The target was a HEAT repeat protein from Promicromonospora, possibly a single domain of a larger protein. Its binding site was a mostly helical surface mixing aromatic, aliphatic and charged side chains, bordered by a C-terminal loop.

Target sequence: MSETWGLIDRHETVERIQGGDPIVATRSLLTLTHAETDVSWLEEFLVRLAVEHRCRNVRELAVTCIGHSARINGRVSNDAVYRSLRRFLVDDRLTARALNALSDIDAFTGRHWTSAEWILLQLSAMRVRLKHGDLWFWRS

Starting binder, a 76-residue minibinder: MNKFIEEFKKKYGNDYGKVKIKSLETLIKYIEKLREIIYKTDDEETFNEALKIYDILSWQKDKIKPERKKEKEEKQ

The two are predicted to dock like this:
Amino acid sequence: MSETWGLIDRHETVERIQGGDPIVATRSLLTLTHAETDVSWLEEFLVRLAVEHRCRNVRELAVTCIGHSARINGRVSNDAVYRSLRRFLVDDRLTARALNALSDIDAFTGRHWTSAEWILLQLSAMRVRLKHGDLWFWRS
Amino acid sequence: MNKFIEEFKKKYGNDYGKVKIKSLETLIKYIEKLREIIYKTDDEETFNEALKIYDILSWQKDKIKPERKKEKEEKQ
Repeated sequence: MSETWGLIDRHETVERIQGGDPIVATRSLLTLTHAETDVSWLEEFLVRLAVEHRCRNVRELAVTCIGHSARINGRVSNDAVYRSLRRFLVDDRLTARALNALSDIDAFTGRHWTSAEWILLQLSAMRVRLKHGDLWFWRS
Repeated sequence: MNKFIEEFKKKYGNDYGKVKIKSLETLIKYIEKLREIIYKTDDEETFNEALKIYDILSWQKDKIKPERKKEKEEKQ
């Protein structure tokens, strides 16, 4: 009985994401990520949002949602996602979320990281997390 | 901070990355509660904390029972 989540109005949802209320924006972003069926469009939107949105929390959530998209859909459609996540990985604010998104891709899609690649990604994330004394690794 | 989150921290600790819940039923129950908190709260700290836990548990749930959108399966 669970057909798709039903229609969302993409335009209206994007308006809420871009609006002035950060909590509404983050809720709407979660809704969009779960409901949107055009994976390529969603990925491009999330990457852009992670860079351009004026609210830090929305930018951070956008990176997390890249991982959610990969987990929900079982694939990454745009190659630009990989380059963007590697760039986000070296941003102190986004490192943990980018690592989690890369882990989601490895765990739930057909695209896997080599052991060497994964070690380098983990070292980058660990350096940032140890600097802040935060031991919150989303995945082991 | 929300009562459910406090009880979760008490039972599983603050290192959410090490939490392992093997029961699909428990995962679904917690995920639904966390989603409710995420959509209802107007406290930024509670929202962020609920989202952290939600992301970890959703990951664990999807390892057991992946939630794939049907359009992918029906495409050619």

Initially, the binder's helix 2 and the following loop made backbone hydrogen bonds to target Arg27, while helix 3 lay across target Leu30, His68, Arg71 and Phe108. Each variant was built on and compared with the template, meaning the best design up to that point. All structures and changes in binding described here were computed rather than measured.

## Variant 1: K52W/W59Y

Introducing K52W/W59Y gave far looser predicted binding. In the template's helix 3, Lys52 rested against target Trp138, while Trp59 hydrogen-bonded to target Asp104 and touched Ala107, Phe108 and Arg139. The variant could not be placed reliably on the target, and the effects of the two mutations could not be separated.

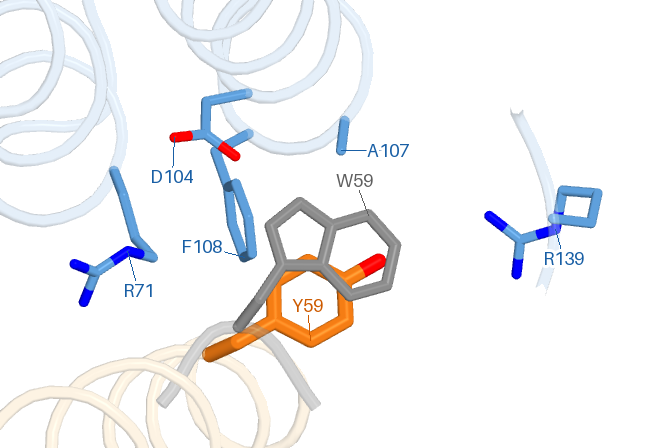
W59Y is shown with the old side chain in gray, the new one in orange, and target residues including Asp104 and Phe108 in blue. Dashes in these pictures mark polar contacts in a single prediction; some don't hold up in repeat predictions, and the text doesn't count them.

## Variant 2: K40Y/K52Y

The binder bearing K40Y/K52Y was predicted to engage the target far less tightly than the template. Binder Lys40, in helix 2, had only grazed target Arg27, and binder Lys52 had met target Trp138. Two flexible, charged side chains became neutral rings, and no dependable complex emerged to show which mattered.

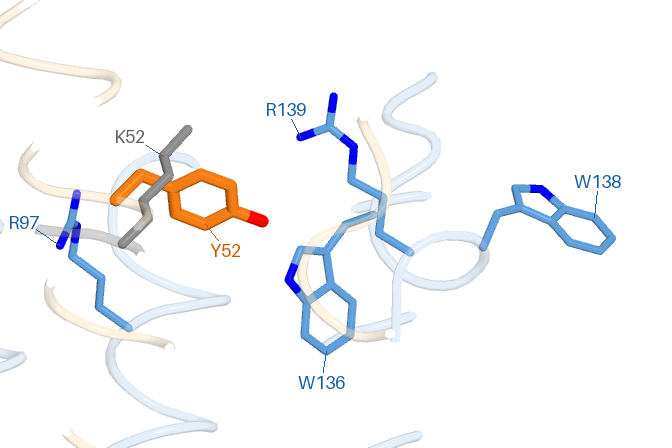
K52Y is shown with target Arg97, Trp136, Trp138 and Arg139.

## Variant 3: K40E/K52G

The computed verdict on K40E/K52G was much weaker binding, with no well-defined pose. A glutamate at binder position 40 could in principle pair with target Arg27, but glycine at 52 removed the side chain that had touched target Trp138. Glycine also tends to destabilize helices, which may have contributed.

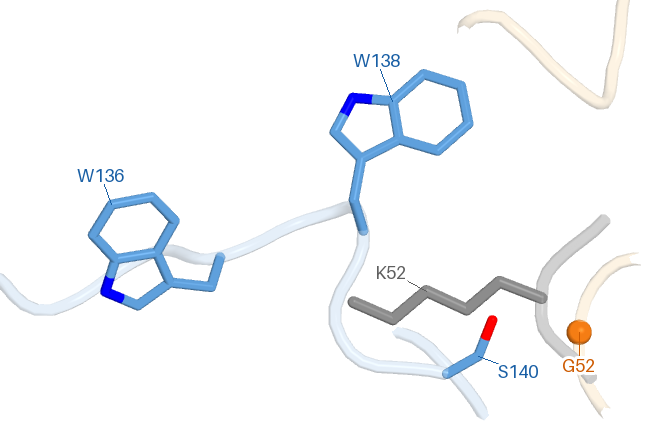
K52G is shown with target Trp136, Trp138 and Ser140.

## Variant 4: T41D/D62W

With T41D/D62W introduced, modelled binding was far looser. Binder Thr41, in the loop, had hydrogen-bonded through its backbone to target Arg27. Binder Asp62, in helix 3, had formed a salt bridge with target Arg71 and touched Phe108. Tryptophan cannot form that bridge, a plausible cost, although the variant's placement was too uncertain to confirm it.

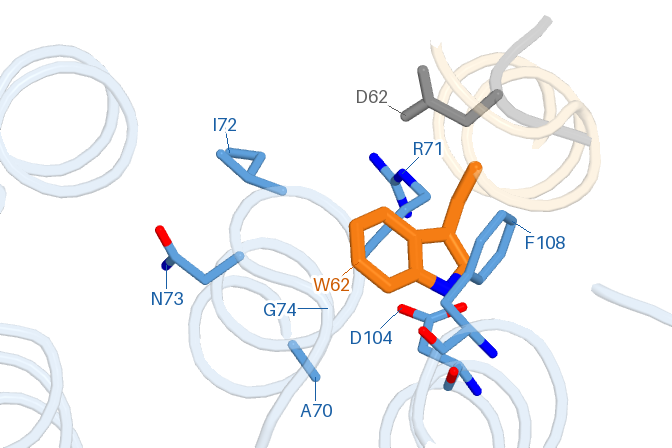
D62W is overlaid on the template's pose, with target residues including Arg71 and Phe108.

## Variant 5: F47Y/D62L

The F47Y/D62L binder was expected to hold the target much less tightly than the template, and it lacked a reliable pose. One mutation added a hydroxyl to binder Phe47, which had lain against target Thr26. The other again removed the charge facing target Arg71. Either could have been responsible.

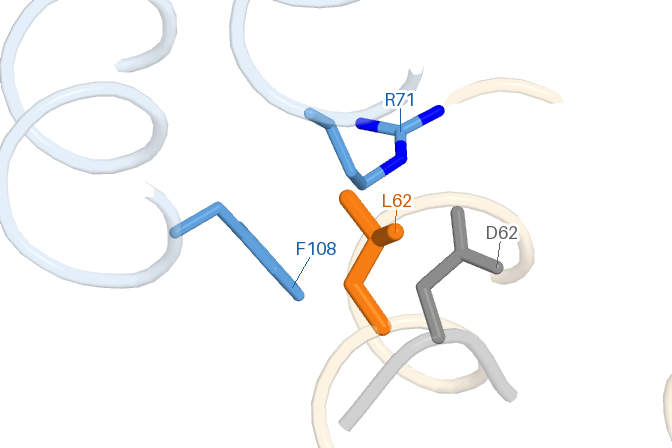
D62L is overlaid on the template's pose, with target Arg71 and Phe108.

## Variant 6: K52Y/R68Q

For K52Y/R68Q, the prediction was sharply worsened binding. Besides changing the residue facing target Trp138, this variant replaced binder Arg68, which had hydrogen-bonded to the backbone of target Arg71 and touched Asn73 and Gly74. The shorter glutamine may not have reached as far, but no trustworthy pose was available to check.

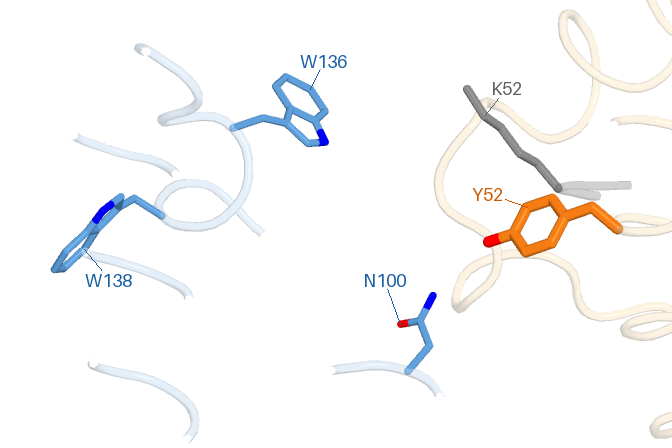
K52Y is shown with target Asn100, Trp136 and Trp138.

## Variant 7: D15N/K52W/P66L

Introducing D15N/K52W/P66L gave tighter predicted binding, and this variant became the template. Binder Trp52 lay against target Trp136, whereas the lysine had met Trp138. Binder Leu66 reached target Phe108, whereas the proline had made no lasting contact. Loop position 15 had no stable partner before or after. The pose shifted, and binder Tyr39 gained contact with target Trp5 and hydrogen bonds to Thr31 and the Arg27 backbone.

Replacing proline may have steadied helix 3 while adding nonpolar contact, but no mutation was isolated. K52W had also appeared in variant 1, so the accompanying mutations evidently mattered.

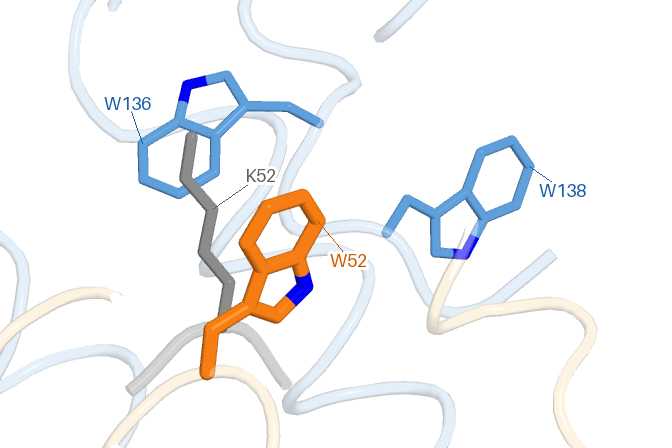
K52W is shown with target Trp136 and Trp138.

## Variant 8: Y39F/W59Y

The binder bearing Y39F/W59Y was predicted to engage the target about as tightly as the template, which was retained. Binder Phe39 lost the hydrogen bond to target Thr31 but still touched Trp5 and bonded through its backbone to Arg27. Binder Tyr59 lay against target Asp104, Ala107 and Phe108 without the tryptophan's hydrogen bond.

In the shifted pose, binder Leu51 reached target Leu61, and binder Asp55 left target His68 and sat near the like-charged Asp104. The lost hydrogen bonds appeared either dispensable or offset by other changes.

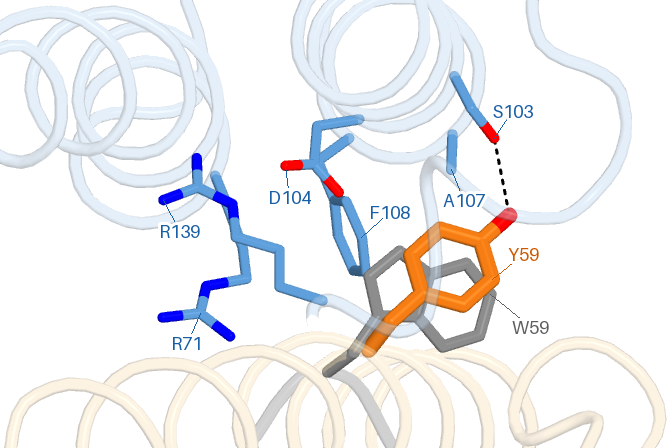
W59Y is shown with target residues including Asp104, Ala107 and Phe108.

## Variant 9: R35Y/Y54G

The computed verdict on R35Y/Y54G was far weaker binding. Tyrosine at binder position 35, in helix 2, preserved the arginine's contact with target Trp5. Glycine at 54, in helix 3, removed only a glancing contact with target Trp5 and His34, and binder Tyr39 lost its hydrogen bond to the backbone of target Arg27. These modest changes did not readily explain so large a loss, though glycine may have weakened the helix.

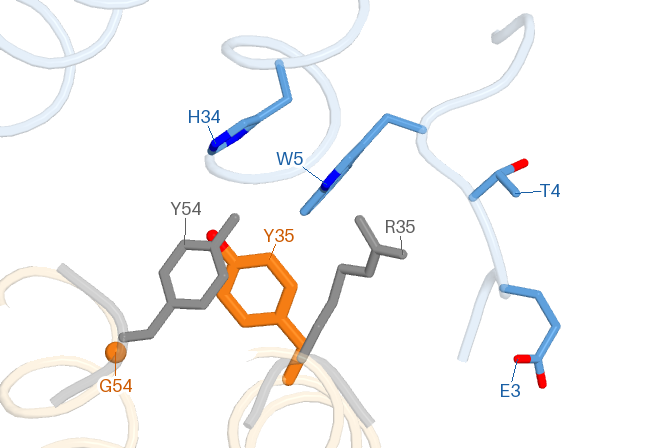
R35Y/Y54G is shown with target Glu3, Thr4, Trp5 and His34.

## Variant 10: E32D/K65Q

When E32D/K65Q was introduced, predicted binding became far looser and the pose uncertain. Binder Glu32, in helix 2, had touched target Met1, while binder Lys65, in helix 3, had no persistent partner. The contacts offered little explanation, although aspartate is generally less suited to helices than glutamate.

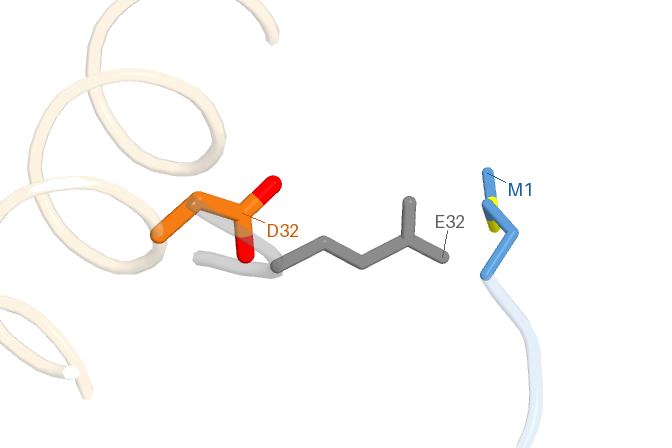
E32D is shown with target Met1.

## Variant 11: S58Q/D62W

The S58Q/D62W binder was modelled as engaging far less tightly than the template, with no dependable placement. Both mutations enlarged side chains near target Arg71, which binder Ser58 had brushed and binder Asp62 had paired with. Every replacement of Asp62 had now accompanied a large loss, suggesting that its salt bridge mattered, though it was never changed alone.

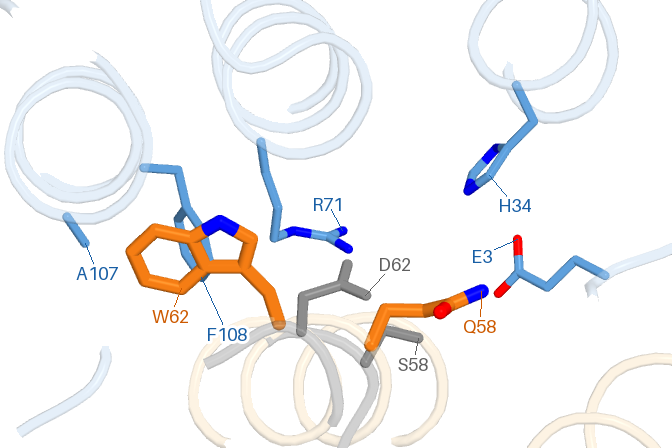
S58Q/D62W is overlaid on the template's pose, with target residues including His34, Arg71 and Phe108.

## Variant 12: Y39K/S58T

For Y39K/S58T, the prediction was improved binding, and both mutations were carried forward. Binder Lys39 gave up the hydrogen bond to target Thr31 but still lay against Trp5 and bonded through its backbone to Arg27. Lysine's long chain and positive charge can both suit an aromatic neighbor. Binder Thr58, like the serine, only grazed target Arg71.

Binder Ile38 and Tyr54 also closed on target Trp5, the latter with a hydrogen bond. These gains may have outweighed the loss of binder Glu44's hydrogen bond to target Asn57 and binder Asp55's salt bridge with target Arg71.

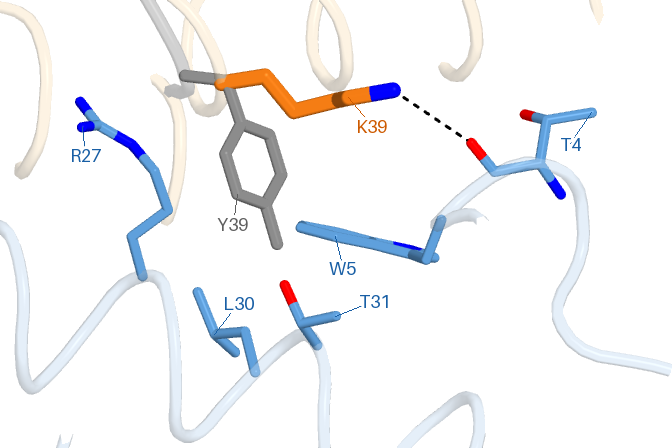
Y39K is shown with target residues including Trp5, Arg27 and Thr31.

## Variant 13: D55N/T58Y/W59P

Introducing D55N/T58Y/W59P gave much looser predicted binding and no reliable complex. Binder Asp55 had hydrogen-bonded to target His68, binder Thr58 had skimmed target Arg71, and binder Trp59 had engaged target Asp104 and Phe108. Proline removed that aromatic ring and probably distorted helix 3, although the other mutations could also have contributed.

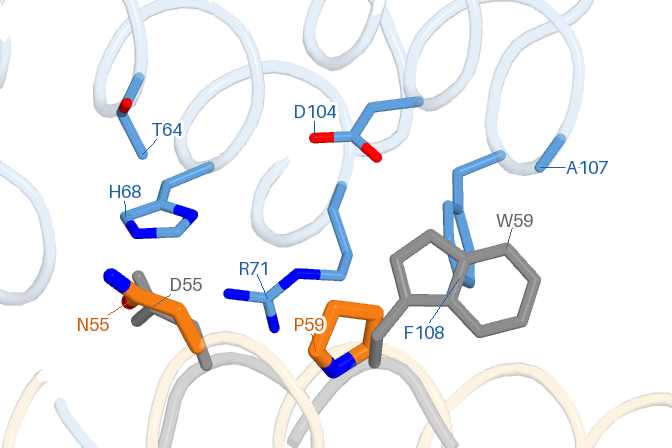
D55N and W59P are overlaid on the template's pose, with target residues including His68, Asp104 and Phe108.

## Variant 14: D55A/K63F

The binder bearing D55A/K63F was expected to engage the target far less tightly than the template. Alanine could not supply binder Asp55's hydrogen bond to target His68, and phenylalanine replaced binder Lys63 beside target Phe108. Pairing two aromatic rings was chemically plausible, but the variant had no settled pose and the cause remained unresolved.

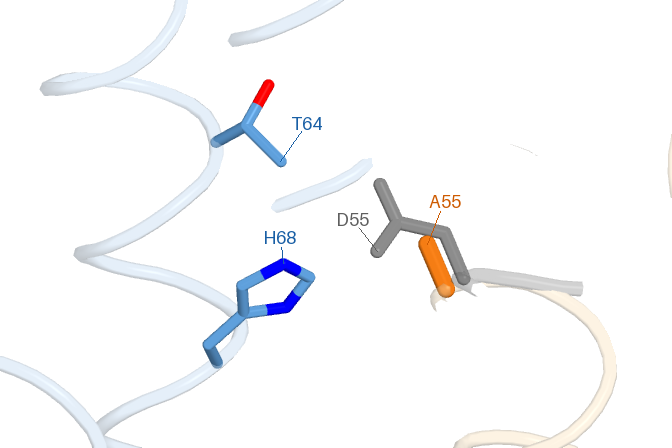
D55A is overlaid on the template's pose, with target Thr64 and His68.

## Variant 15: L51E/W59Y

The computed verdict on L51E/W59Y was improved binding, making it the new template. Binder Leu51 had touched target Leu30, whereas Glu51 lay against target Leu61 and formed a salt bridge with Arg97. Binder Tyr59 traded the hydrogen bond to target Asp104 for broad contact with Ser103, Asp104, Ala107, Phe108 and Arg139.

As the pose shifted, binder Arg35 gained a hydrogen bond to the backbone of target Thr4, and binder Ile38 and Glu44 reached target Leu30 and Ile23, respectively. Binder Asp55 lost its hydrogen bond to target His68, and binder Leu66 drew back from target Phe108. The new salt bridge was a plausible source of the gain, but L51E was not tested alone.

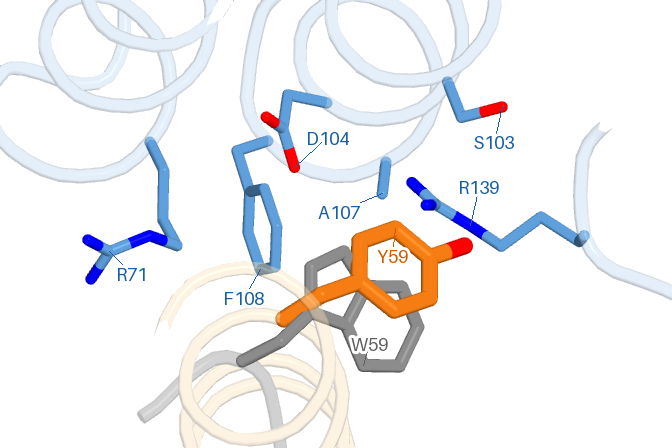
W59Y is shown with target residues including Ser103, Asp104, Phe108 and Arg139.

## Variant 16: E51D/L66I

With E51D/L66I introduced, modelled binding was far looser and the pose unreliable. Aspartate kept the charge at binder position 51 but may have been too short to reach target Arg97. Binder Leu66 had only brushed target Ala107 and Phe108. Both replacements also favor helices less than the original residues.

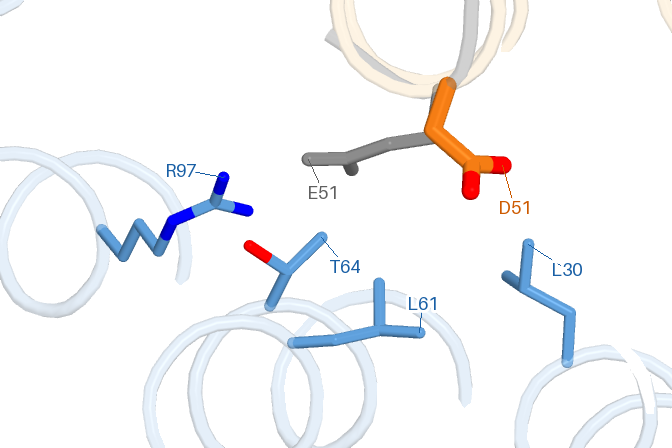
E51D is overlaid on the template's pose, with target residues including Leu61 and Arg97.

## Variant 17: N48D/Y54F

The N48D/Y54F binder was predicted to engage the target less tightly than the template. Binder position 48 remained at the edge of contact with target Asn57. Binder Phe54 still lay against target Trp5, His34 and His68 but lost the hydrogen bonds to Trp5 and His34. The missing hydroxyl was the likelier cause, although the added charge at 48 could not be excluded. A new contact between binder Glu44 and target Pro22 did not compensate.

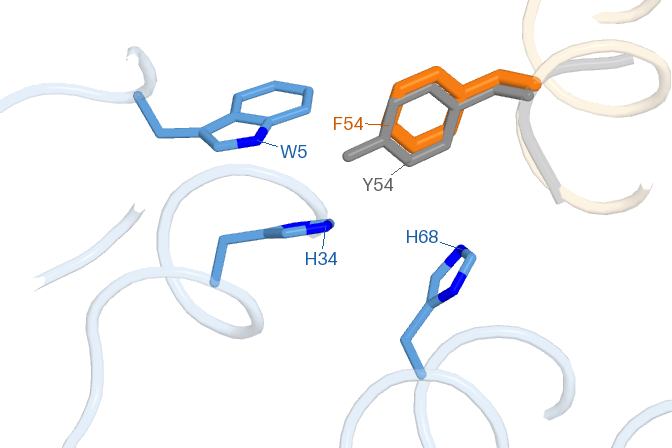
Y54F is shown with target Trp5, His34 and His68.

## Variant 18: R35H/E51Q/K63L

For R35H/E51Q/K63L, the prediction was greatly worsened binding, without a credible pose. Binder Arg35 had engaged target Thr4 and Trp5, and binder Lys63 had rested on target Phe108. Glutamine at binder position 51 kept the glutamate's length but lacked the charge to form a salt bridge with target Arg97. Any of these changes could have contributed.

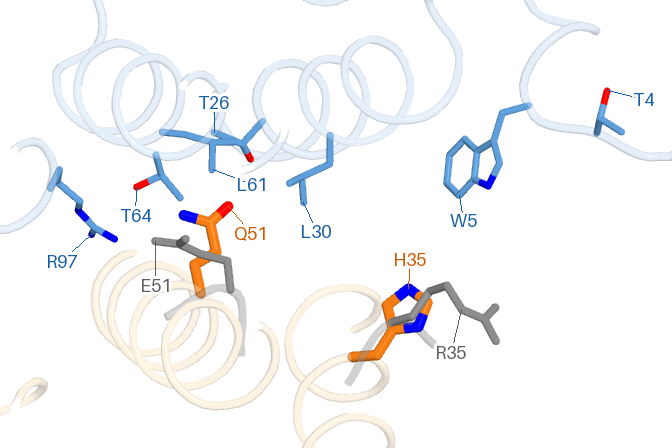
R35H and E51Q are shown with target residues including Thr4, Trp5, Leu61 and Arg97.

## The resulting design and the target's preferences

The best design was variant 15, which carried D15N/Y39K/L51E/K52W/S58T/W59Y/P66L relative to the start. Its predicted binding was far better than that of the starting binder, and its interface was modelled with confidence.

Final sequence: MNKFIEEFKKKYGNNYGKVKIKSLETLIKYIEKLREIIKKTDDEETFNEAEWIYDILTYQKDKIKLERKKEKEEKQ

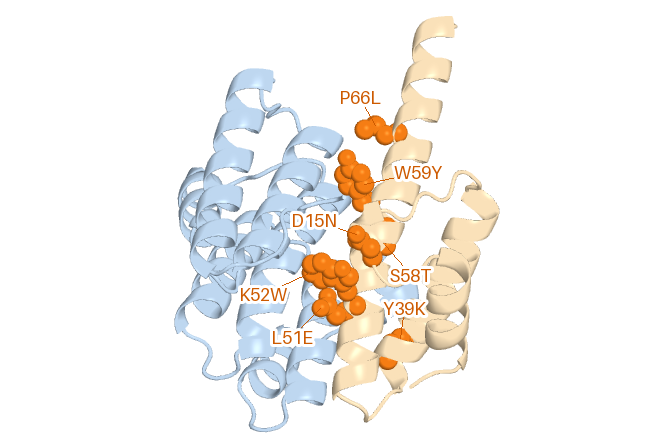
The final complex is shown with the target in pale blue, the binder in pale orange, and side chains that differ from the start as orange spheres.

Along helix 2, the predictions favored a binder that surrounded target Trp5, here with Arg35, Ile38 and Lys39, while the backbone at positions 38, 39 and 41 hydrogen-bonded to target Arg27. From helix 3, binder Tyr54 joined this cluster, apparently helped by a hydroxyl that bonded to target Trp5 and His34.

Elsewhere on helix 3, they favored acidic side chains opposite the target's arginines: glutamate at 51 for Arg97 and aspartate at 62 for Arg71. Aromatic residues covered the adjoining surface, with binder Phe47 against target Thr26, Arg27 and Leu30, and binder Trp52 now against target Arg97. Binder position 59 met target Asp104 and Phe108 with tryptophan or, depending on the surrounding sequence, tyrosine.

The predictions disfavored variants that replaced binder Asp62, shortened or neutralized Glu51, removed the Tyr54 hydroxyl, or put glycine or proline into helix 3. Those altering binder Arg35, Asp55 or Lys63 also fared poorly. Because every variant combined mutations, each of these preferences remained an inference about predicted binding.